Variants of an antibody Fv against a Rho N-terminal domain

The target is the N-terminal domain of the Rho termination factor from Clostridiaceae.

Target sequence: MTNDEIYKRIIVMTSVKGAIAYIKTCDIKKSDLSKLCKRYNINIVEGKATKEEIIDRFVKETLGVKLRKKAINKYNTK

Starting Fv, with heavy (HC) and light (LC) chains each numbered sequentially: VH: EVQLVESGGGLVQPGGSLRLSCAASGFTFSDFNMNWVRQAPGKGLEWVGEIFSKQDGSTTHYAESVKGRFTISRDDSKNSLYLQMNSLKTEDTAVYYCARIPDSDVFILGDDYLTDPWGQGTTVTVSS VL: DIVMTQTPLSLSVTPGQPASISCKSSQSLVLFYGRDALNWVLQKPGQSPQRLIYEASNRDSGVPDRFSGSGSGTDFTLKISRVEAEDVGVYYCMQDYSDYTFGQGTKLEIK

Predicted complex (target, then binder):
Amino acid sequence: MTNDEIYKRIIVMTSVKGAIAYIKTCDIKKSDLSKLCKRYNINIVEGKATKEEIIDRFVKETLGVKLRKKAINKYNTK
Amino acid sequence: EVQLVESGGGLVQPGGSLRLSCAASGFTFSDFNMNWVRQAPGKGLEWVGEIFSKQDGSTTHYAESVKGRFTISRDDSKNSLYLQMNSLKTEDTAVYYCARIPDSDVFILGDDYLTDPWGQGTTVTVSS
Amino acid sequence: DIVMTQTPLSLSVTPGQPASISCKSSQSLVLFYGRDALNWVLQKPGQSPQRLIYEASNRDSGVPDRFSGSGSGTDFTLKISRVEAEDVGVYYCMQDYSDYTFGQGTKLEIK
């Protein structure tokens, strides 16, 4: 699965926990995750972070930001 | 009306196997995470495991007490949730509930009433 | 691996009097959105469990307003302002921060 395919798959999900678990089932290398982070302007020091920490950060800064924006809009339109 | 109906419980010997089913109706089953929760006689509730929705990758997650022995699956075309239980032990004796437990992390499920329907339970007895 | 600890484990209350149940988690339940992954579930005698409160303080539809949840982080409280006969049962806190864990339960009885 390409780096763009991973992003496209998770960004339509509704759960940060679900997306993190999904990426862990993918056979993706730590270096590829670092490239994804760089593409999406997520600053990760690859040598100091575990693969799991990179996955967590990537999902939270992409899907998590999208879902947080939806949450703010839902509560504000109350 | 949202309904969850468990079946497949019964008496089984230690080391045996049993497969539970949960029939869902009244909602779009494929959109939701589904859970199994059990309750041993006279005891509290214990989470058994979860399967995520199709949209969220359909991953499975298990309590340590059942990991490697139990397998959760779903068939979205039949609106059905399954629990395959292998290598059963006497401590697995319990009422097993099927439940749609909304995940606090899941924010976009439609208009959200965040209801948590539970089935009536099916009884599993593991005894010689 | 989150442990949920309830106190008391048993509670006997005169009808019309308040009740309070404490739940403590072994780690913070604050989600990255700032909400708490803490639920309160009631199992009435002979019935399946039903959720009362989600995200620490939000009542489910149809739950009377005499039930209120409060707390954040690791310390949570369920209060019943005036206990009624139909409130009898076992109350569980449940975290959904990482997998799911129930507390031991608090049995509420009418004195």
């Amino acid at each position: 699965m390409t780096n763009d395919e991973i992003y496209k798959r998770i960004i339509v999900m509704t759960s940060v926990k679900g997306a993190i678990a999904y990426i862990k089932t993918c056979d993706i290398k730590k270096s590829d995750l670092s490239k994804l982070c760089k593409r999406y302007n997520i600053n990760i020091v690859e040598g100091k972070a575990t693969k799991e920490e990179i996955i967590d950060r990537f999902v939270k800064e992409t899907l998590g930001v999208k879902l947080r924006k939806k949450a703010i809009n839902k509560y504000n339109t109350k | 009306e949202v309904q969850l109906v468990e079946s497949g419980g019964g008496l089984v010997q230690p080391g045996g196997s049993l497969r539970l089913s949960c029939a869902a109706s009244g909602f779009t089953f494929s959109d939701f995470n589904m859970n199994w929760v059990r309750q041993a006689p006279g005891k509290g509730l214990e989470w058994v495991g979860e399967i995520f929705s199709k949209q969220d990758g359909s991953t499975t997650h298990y309590a340590e007490s059942v990991k490697g022995r139990f397998t959760i699956s779903r068939d979205d075309s039949k609106n059905s949730l399954y629990l395959q239980m292998n290598s059963l032990k006497t401590e697995d004796t319990a009422v097993y509930y099927c439940a749609r437990i909304p995940d606090s992390d899941v924010f976009i499920l439609g208009d959200d009433y965040l209801t948590d329907p539970w089935g009536q339970g099916t009884t599993v007895t593991v005894s010689s | 691996d989150i442990v949920m600890t309830q106190t008391p484990l048993s509670l006997s209350v005169t009808p019309g009097q308040p009740a309070s149940i404490s739940c403590k988690s072994s780690q913070s339940l604050v989600l990255f959105y700032g909400r708490d992954a803490l639920n309160w579930v009631l199992q009435k005698p002979g019935q399946s469990p039903q959720r009362l409160i989600y995200e620490a303080s939000n009542r489910d539809s149809g739950v009377p307003d005499r039930f209120s949840g409060s707390g954040s982080g690791t310390d949570f409280t369920l209060k019943i302002s005036r206990v009624e006969a139909e409130d009898v049962g076992v109350y569980y806190c449940m975290q959904d921060y990482s997998d799911y864990t129930f507390g031991q339960g608090t049995k509420l009885e009418i004195k």

All structures and all changes in binding are computed predictions, and none has been checked by experiment.

(1) HC Asp105→Tyr replaces a CDR-H3 residue that rests against target Val16 and Lys17 and hydrogen-bonds to the Lys17 backbone. The mutant is predicted to bind worse than the starting design, which remains the incumbent. No reliable complex is modelled, but a bulky ring probably cannot stand in for a short carboxylate so close to the target backbone.

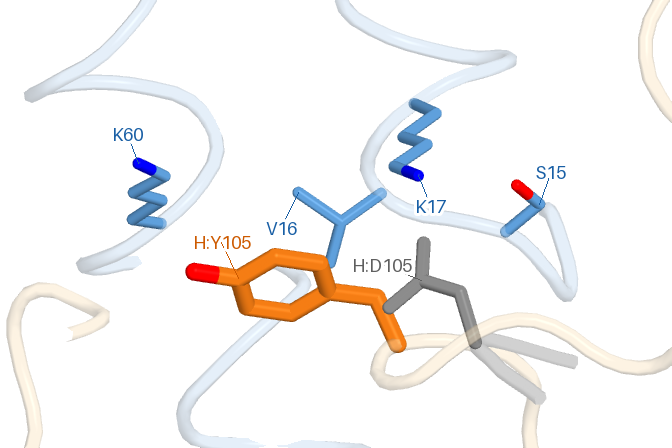
HC Asp105→Tyr near target Ser15, Val16, Lys17 and Lys60, with the old side chain gray, the new one orange and target residues blue. Only one of the repeated predictions is pictured each time, with dashes for its possible hydrogen bonds; only those that persist from model to model count as bonds in the text.

(2) In HC Ile108→Leu/Leu109→Glu, the original isoleucine contacts target Thr14, Leu67 and Lys70, while its neighbor has no stable partner. The pair gives a predicted gain and becomes the incumbent. Leu108 keeps only the Thr14 contact, but Glu109 forms a salt bridge with Lys70, plausibly suiting this lysine-rich helix. Hydrogen bonds also appear between the HC Phe107 and target Thr14 backbones, from HC Tyr113 to target Lys74, and from LC Glu55 to target Tyr75.

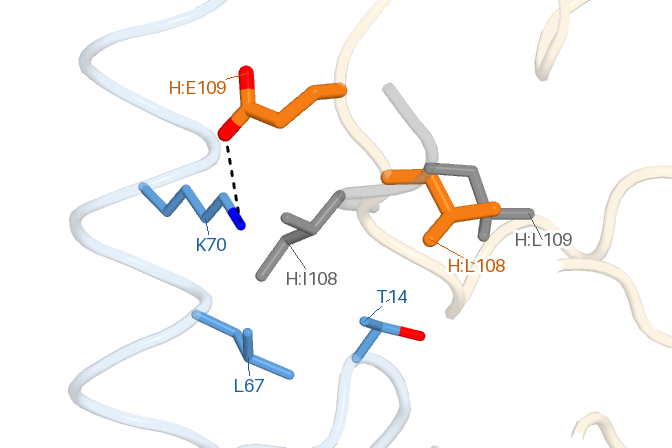
HC Ile108→Leu/Leu109→Glu with target Thr14, Leu67 and Lys70.

(3) HC Phe52→Trp enlarges a CDR-H2 ring that lies on target Gly18. The predicted loss is large, and the mutant cannot be placed with confidence. Glycine lets a ring approach a helix closely, so there may be no room for an indole.

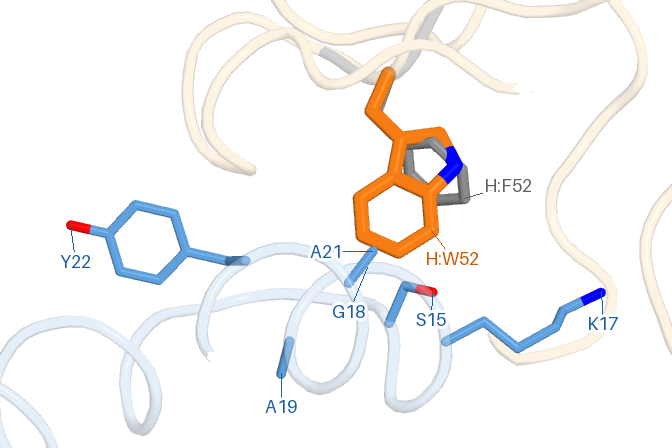
HC Phe52→Trp, overlaid on the earlier design's pose, near target Lys17, Gly18, Ala21 and Tyr22.

(4) HC Val106→Thr/HC Glu109→Leu/LC Tyr33→Asn alters a valine grazing target Thr14 and Ser15, the glutamate paired with target Lys70, and a ring against target Arg68. It is far inferior by the score. No dependable pose emerges, so the missing charge and ring are only candidate causes.

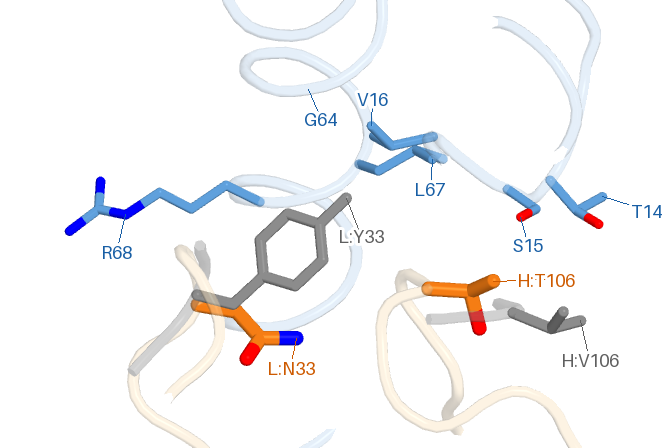
HC Val106→Thr/LC Tyr33→Asn, overlaid on the earlier design's pose, near target Thr14, Ser15 and Arg68.

(5) HC Val106→Thr/Tyr113→Gly changes the same lightly engaged valine and removes the side chain hydrogen-bonded to target Lys74. The combination is predicted to be harmful. Thr106 settles against target Thr14, but Gly113 makes no lasting contact. Despite extra packing elsewhere, hydrogen bonds from HC Lys54 to target Arg9 and from HC Asp105 to target Val16 disappear. Glycine may loosen CDR-H3.

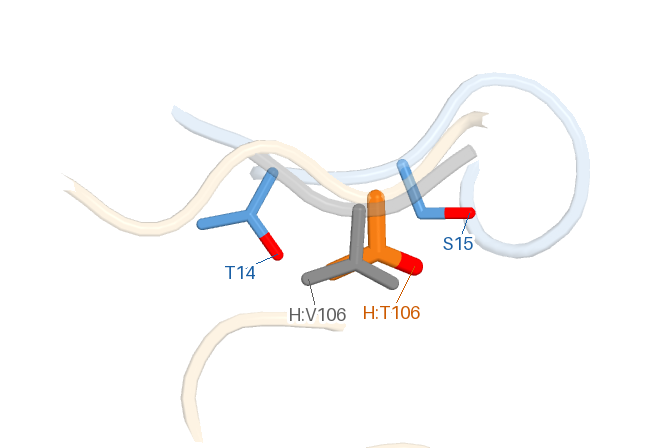
HC Val106→Thr with target Thr14 and Ser15.

(6) LC Tyr33→Phe removes the hydroxyl from the CDR-L1 ring beside target Arg68. The edit is predicted to be harmless, and the incumbent stays. Phe33 contacts target Val16, Gly64 and Leu67 as well as Arg68. The hydroxyl appears dispensable, although the broader packing brings no evident advantage.

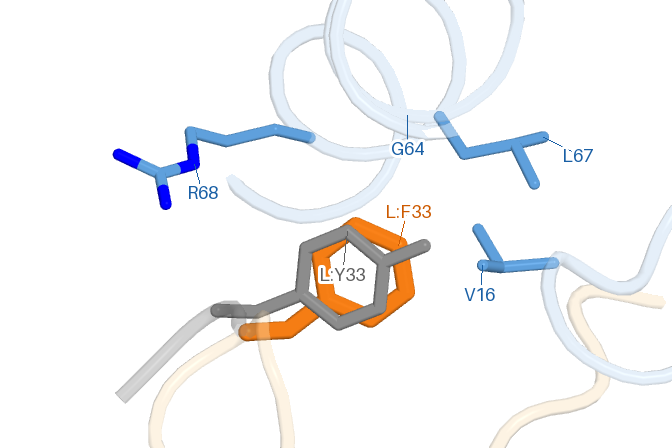
LC Tyr33→Phe with target Val16, Gly64, Leu67 and Arg68.

(7) In HC Leu114→Ile/LC Asp96→Arg/LC Tyr97→Phe, the original leucine skims target Lys74, the aspartate backbone hydrogen-bonds to target Lys17, and the tyrosine brushes Lys17. The mutant is predicted to bind much worse. Its placement is uncertain, but an arginine near Lys17 could cause repulsion.

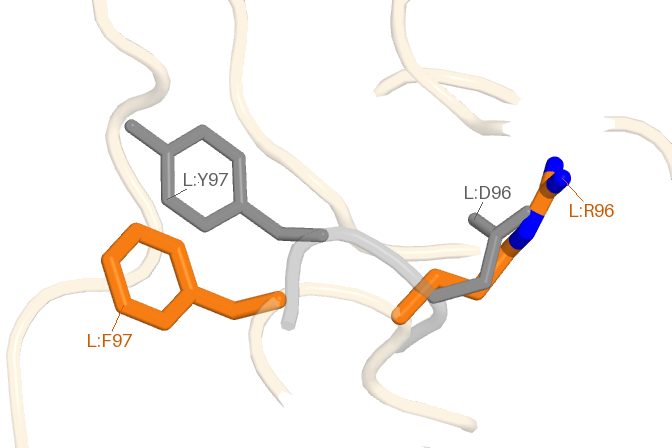
LC Asp96→Arg/Tyr97→Phe, with no target residue near enough to be drawn.

(8) HC Asp103→Ser replaces a CDR-H3 carboxylate that forms a salt bridge with target Lys17. The mutant is superior by the score and becomes the incumbent. Ser103 hydrogen-bonds to the same lysine. That exchange alone does not explain the gain, though shedding a charge may relieve crowding in this acidic loop.

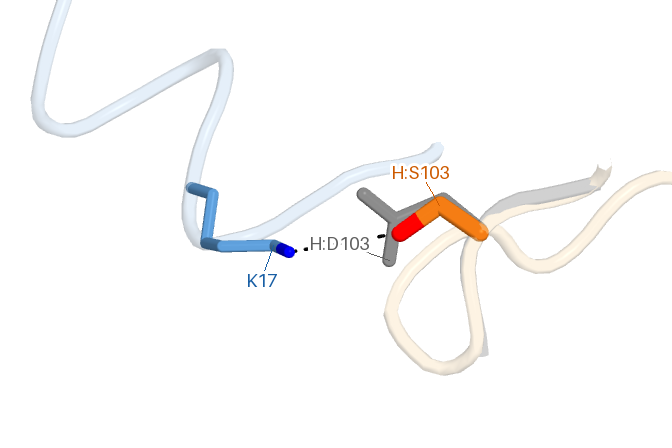
HC Asp103→Ser with target Lys17.

(9) HC Gly57→Ile/Asp105→Tyr changes a glycine at the fringe of target Arg9, Met13 and Tyr22, and the aspartate that now hydrogen-bonds to target Ser15 and the Val16 and Lys17 backbone. A large predicted loss follows, with no trustworthy pose. Tyr105 is already unfavorable alone in mutant 1, and Ile57 may add to the cost.

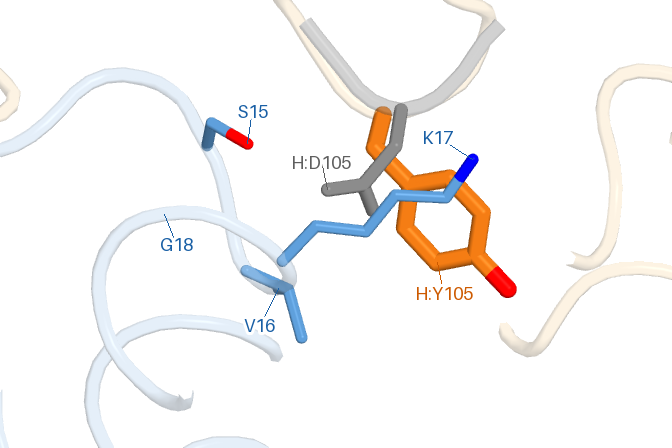
HC Asp105→Tyr with target Ser15, Val16, Lys17 and Gly18.

(10) HC Asp56→Met/Gly57→Asp/Phe107→Trp changes that glycine and two partners of target Thr14. Asp56 hydrogen-bonds to its side chain and backbone, while Phe107 pairs with its backbone and lies against target Leu67 and Ala71. The mutant is predicted to be very harmful. Met56 contacts target Met13, Ser15 and Gly18, and Asp57 forms a salt bridge with target Arg9, but Trp107 hardly engages. Losing the Thr14 hydrogen bonds probably outweighs the additions.

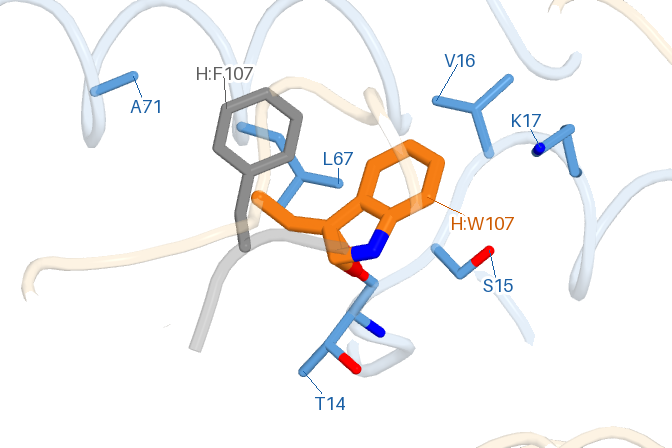
HC Phe107→Trp near target Thr14, Leu67 and Ala71.

(11) HC Leu108→Lys/LC Tyr97→Ser replaces a leucine against target Thr14 and a tyrosine at the edge of target Lys17. Predicted binding is essentially unchanged, and neither edit is kept. The Lys108 backbone hydrogen-bonds to target Lys74, and Ser97 remains peripheral. Neither original side chain seems essential.

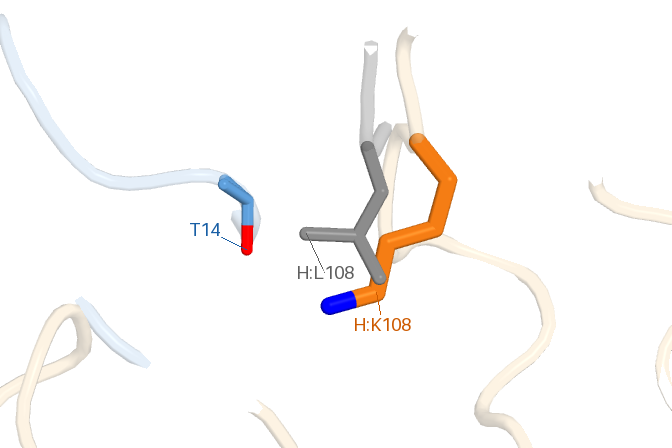
HC Leu108→Lys with target Thr14.

(12) HC Val106→Thr/LC Tyr33→Asp/LC Asp36→Ser alters the valine near target Thr14 and Ser15, the ring on target Arg68, and an aspartate without a stable partner. The mutant is predicted to bind far worse. Thr106 contacts Thr14, Asp33 still meets Arg68, and Ser36 stays unengaged, so the contacts do not explain the loss.

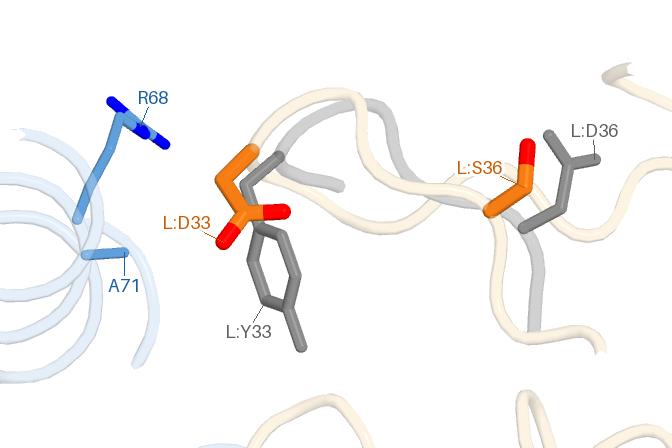
LC Tyr33→Asp/Asp36→Ser with target Arg68 and Ala71.

(13) In HC Gly57→Ile/Thr59→Ser/Gly110→Val, Gly57 borders target Arg9, Met13 and Tyr22, Thr59 rests on target Ala21, and Gly110 has no regular contact. The mutant is inferior by the score. Ile57 fits more closely against its three neighbors, Ser59 hydrogen-bonds to the target Gly18 backbone, and Val110 grazes target Lys74. However, HC Lys54 and Gln55 lose their backbone hydrogen bonds to Arg9, suggesting that added bulk shifts CDR-H2.

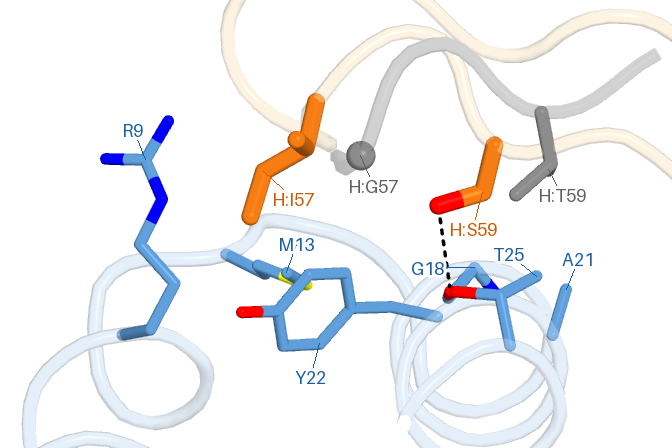
HC Gly57→Ile/Thr59→Ser near target Arg9, Met13, Gly18, Ala21 and Tyr22.

(14) HC Phe107→Tyr/HC Gly110→Ala/LC Asp36→Thr adds a hydroxyl to the ring on target Leu67 and Ala71 and changes two residues lacking stable contacts. It is predicted to be helpful and becomes the incumbent. Tyr107 retains the old contacts and also reaches target Lys70, while Thr36 remains unengaged. The backbones of HC Leu108, Glu109 and Ala110 now hydrogen-bond to target Lys74, and HC Asp111 forms a salt bridge with target Lys78. A better-seated CDR-H3 may outweigh some lost packing, but no single edit can be credited.

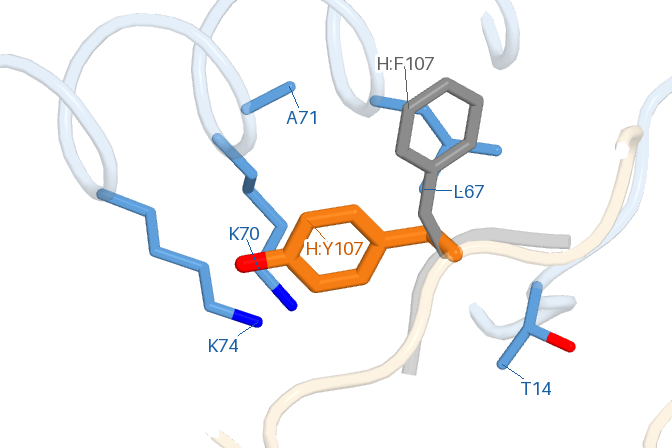
HC Phe107→Tyr with target Thr14, Leu67, Lys70, Ala71 and Lys74.

(15) HC Gln55→Ala/Val106→Thr/Tyr107→Leu changes a glutamine hydrogen-bonded to target Arg9 and Val12, the marginally engaged valine, and the tyrosine spanning target Thr14, Leu67, Lys70 and Ala71. The result is a large predicted loss. Ala55 keeps only the backbone bond to Arg9, Thr106 makes little contact, and Leu107 loses Thr14 and Lys70. The smaller side chains probably brace both loops less well.

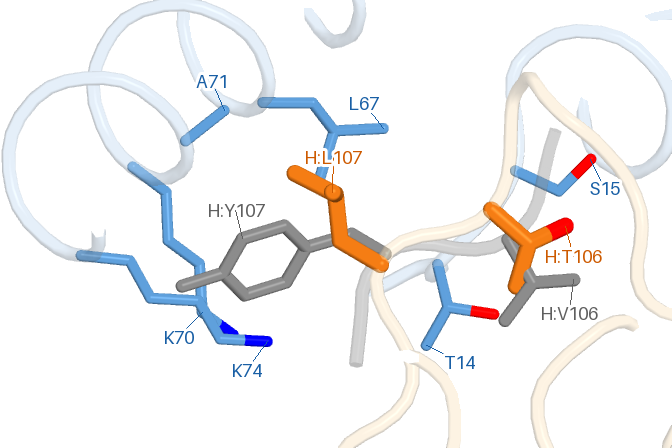
HC Val106→Thr/Tyr107→Leu near target Thr14, Ser15, Leu67, Lys70 and Ala71.

(16) HC Asp56→Tyr/Glu109→Leu removes two carboxylates, one hydrogen-bonded to target Thr14 and one paired with target Lys70. The mutant is far inferior by the score. Tyr56 hydrogen-bonds to target Thr14 and the Ser15 backbone, but the bonds from HC Lys54 and Gln55 to the target disappear, and Leu109 merely brushes target Lys74. A displaced CDR-H2 and the missing salt bridge may both contribute.

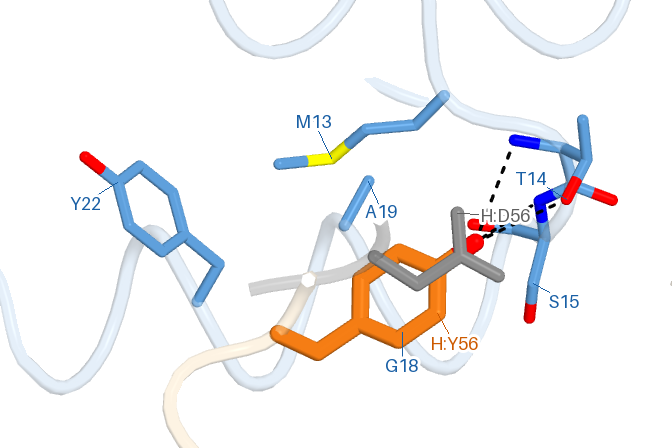
HC Asp56→Tyr near target Met13, Thr14, Ser15 and Gly18.

(17) HC Ser103→Ala trims a residue that by now only skims target Lys17. The edit is predicted to be neutral and is not kept. Ala103 has no stable contact, while HC Asp111 gains a salt bridge with target Lys74. This suggests that mutant 8 benefits more from losing aspartate than from gaining a hydroxyl.

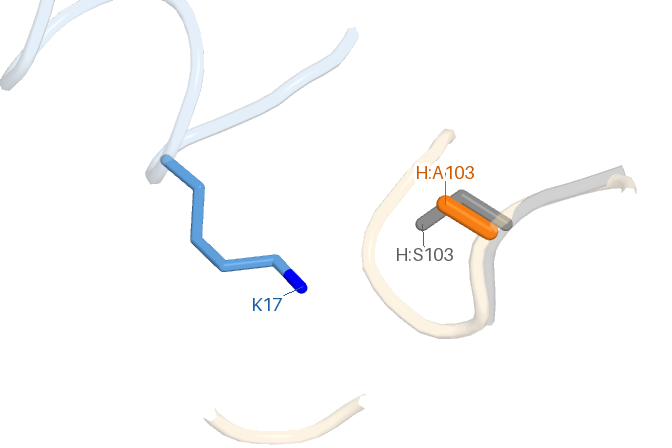
HC Ser103→Ala with target Lys17.

The best design is mutant 14, which carries HC Asp103→Ser/Phe107→Tyr/Ile108→Leu/Leu109→Glu/Gly110→Ala and LC Asp36→Thr. It is predicted to bind far better than the starting design, and its interface is modelled with moderate confidence.

Final sequence: VH: EVQLVESGGGLVQPGGSLRLSCAASGFTFSDFNMNWVRQAPGKGLEWVGEIFSKQDGSTTHYAESVKGRFTISRDDSKNSLYLQMNSLKTEDTAVYYCARIPSSDVYLEADDYLTDPWGQGTTVTVSS VL: DIVMTQTPLSLSVTPGQPASISCKSSQSLVLFYGRTALNWVLQKPGQSPQRLIYEASNRDSGVPDRFSGSGSGTDFTLKISRVEAEDVGVYYCMQDYSDYTFGQGTKLEIK

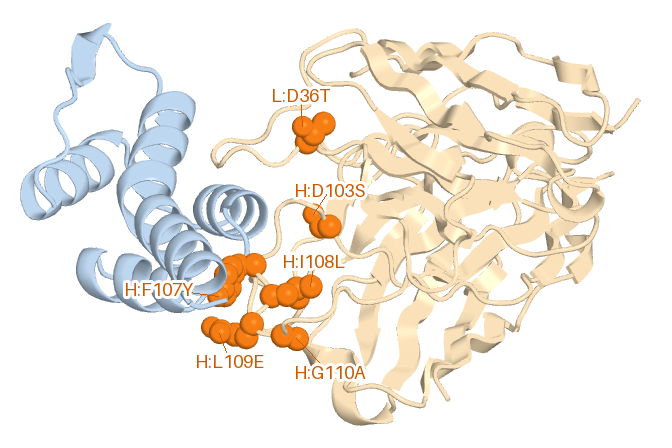
The whole final complex, with the target pale blue, the binder pale orange and side chains that differ from the start as orange spheres.

The predictions favor a binder that grips the target around Thr14 to Lys17 with short hydrogen-bond acceptors, here HC Asp56 and Asp105. Nearby, they favor phenylalanine at HC 52 over target Gly18, a small neutral residue at HC 103, and a compact CDR-H2 that keeps HC Lys54 and Gln55 bonded to target Arg9. Along the target helix from Leu67 to Lys74, the preferred combination is tyrosine at HC 107, glutamate at HC 109 and alanine at HC 110, with the loop backbone engaging Lys74 and HC Asp111 meeting target Lys78. LC 33 accepts tyrosine or phenylalanine, and HC 108 and LC 97 appear tolerant.

The clearest edits to avoid are tryptophan at HC 52 and tyrosine at HC 105, each predicted to be harmful alone. Larger residues at HC 56 or 57, threonine at HC 106, leucine or tryptophan at HC 107, leucine at HC 109, small polar residues at LC 33 and arginine at LC 96 are also disfavored, although that evidence comes only from combined edits.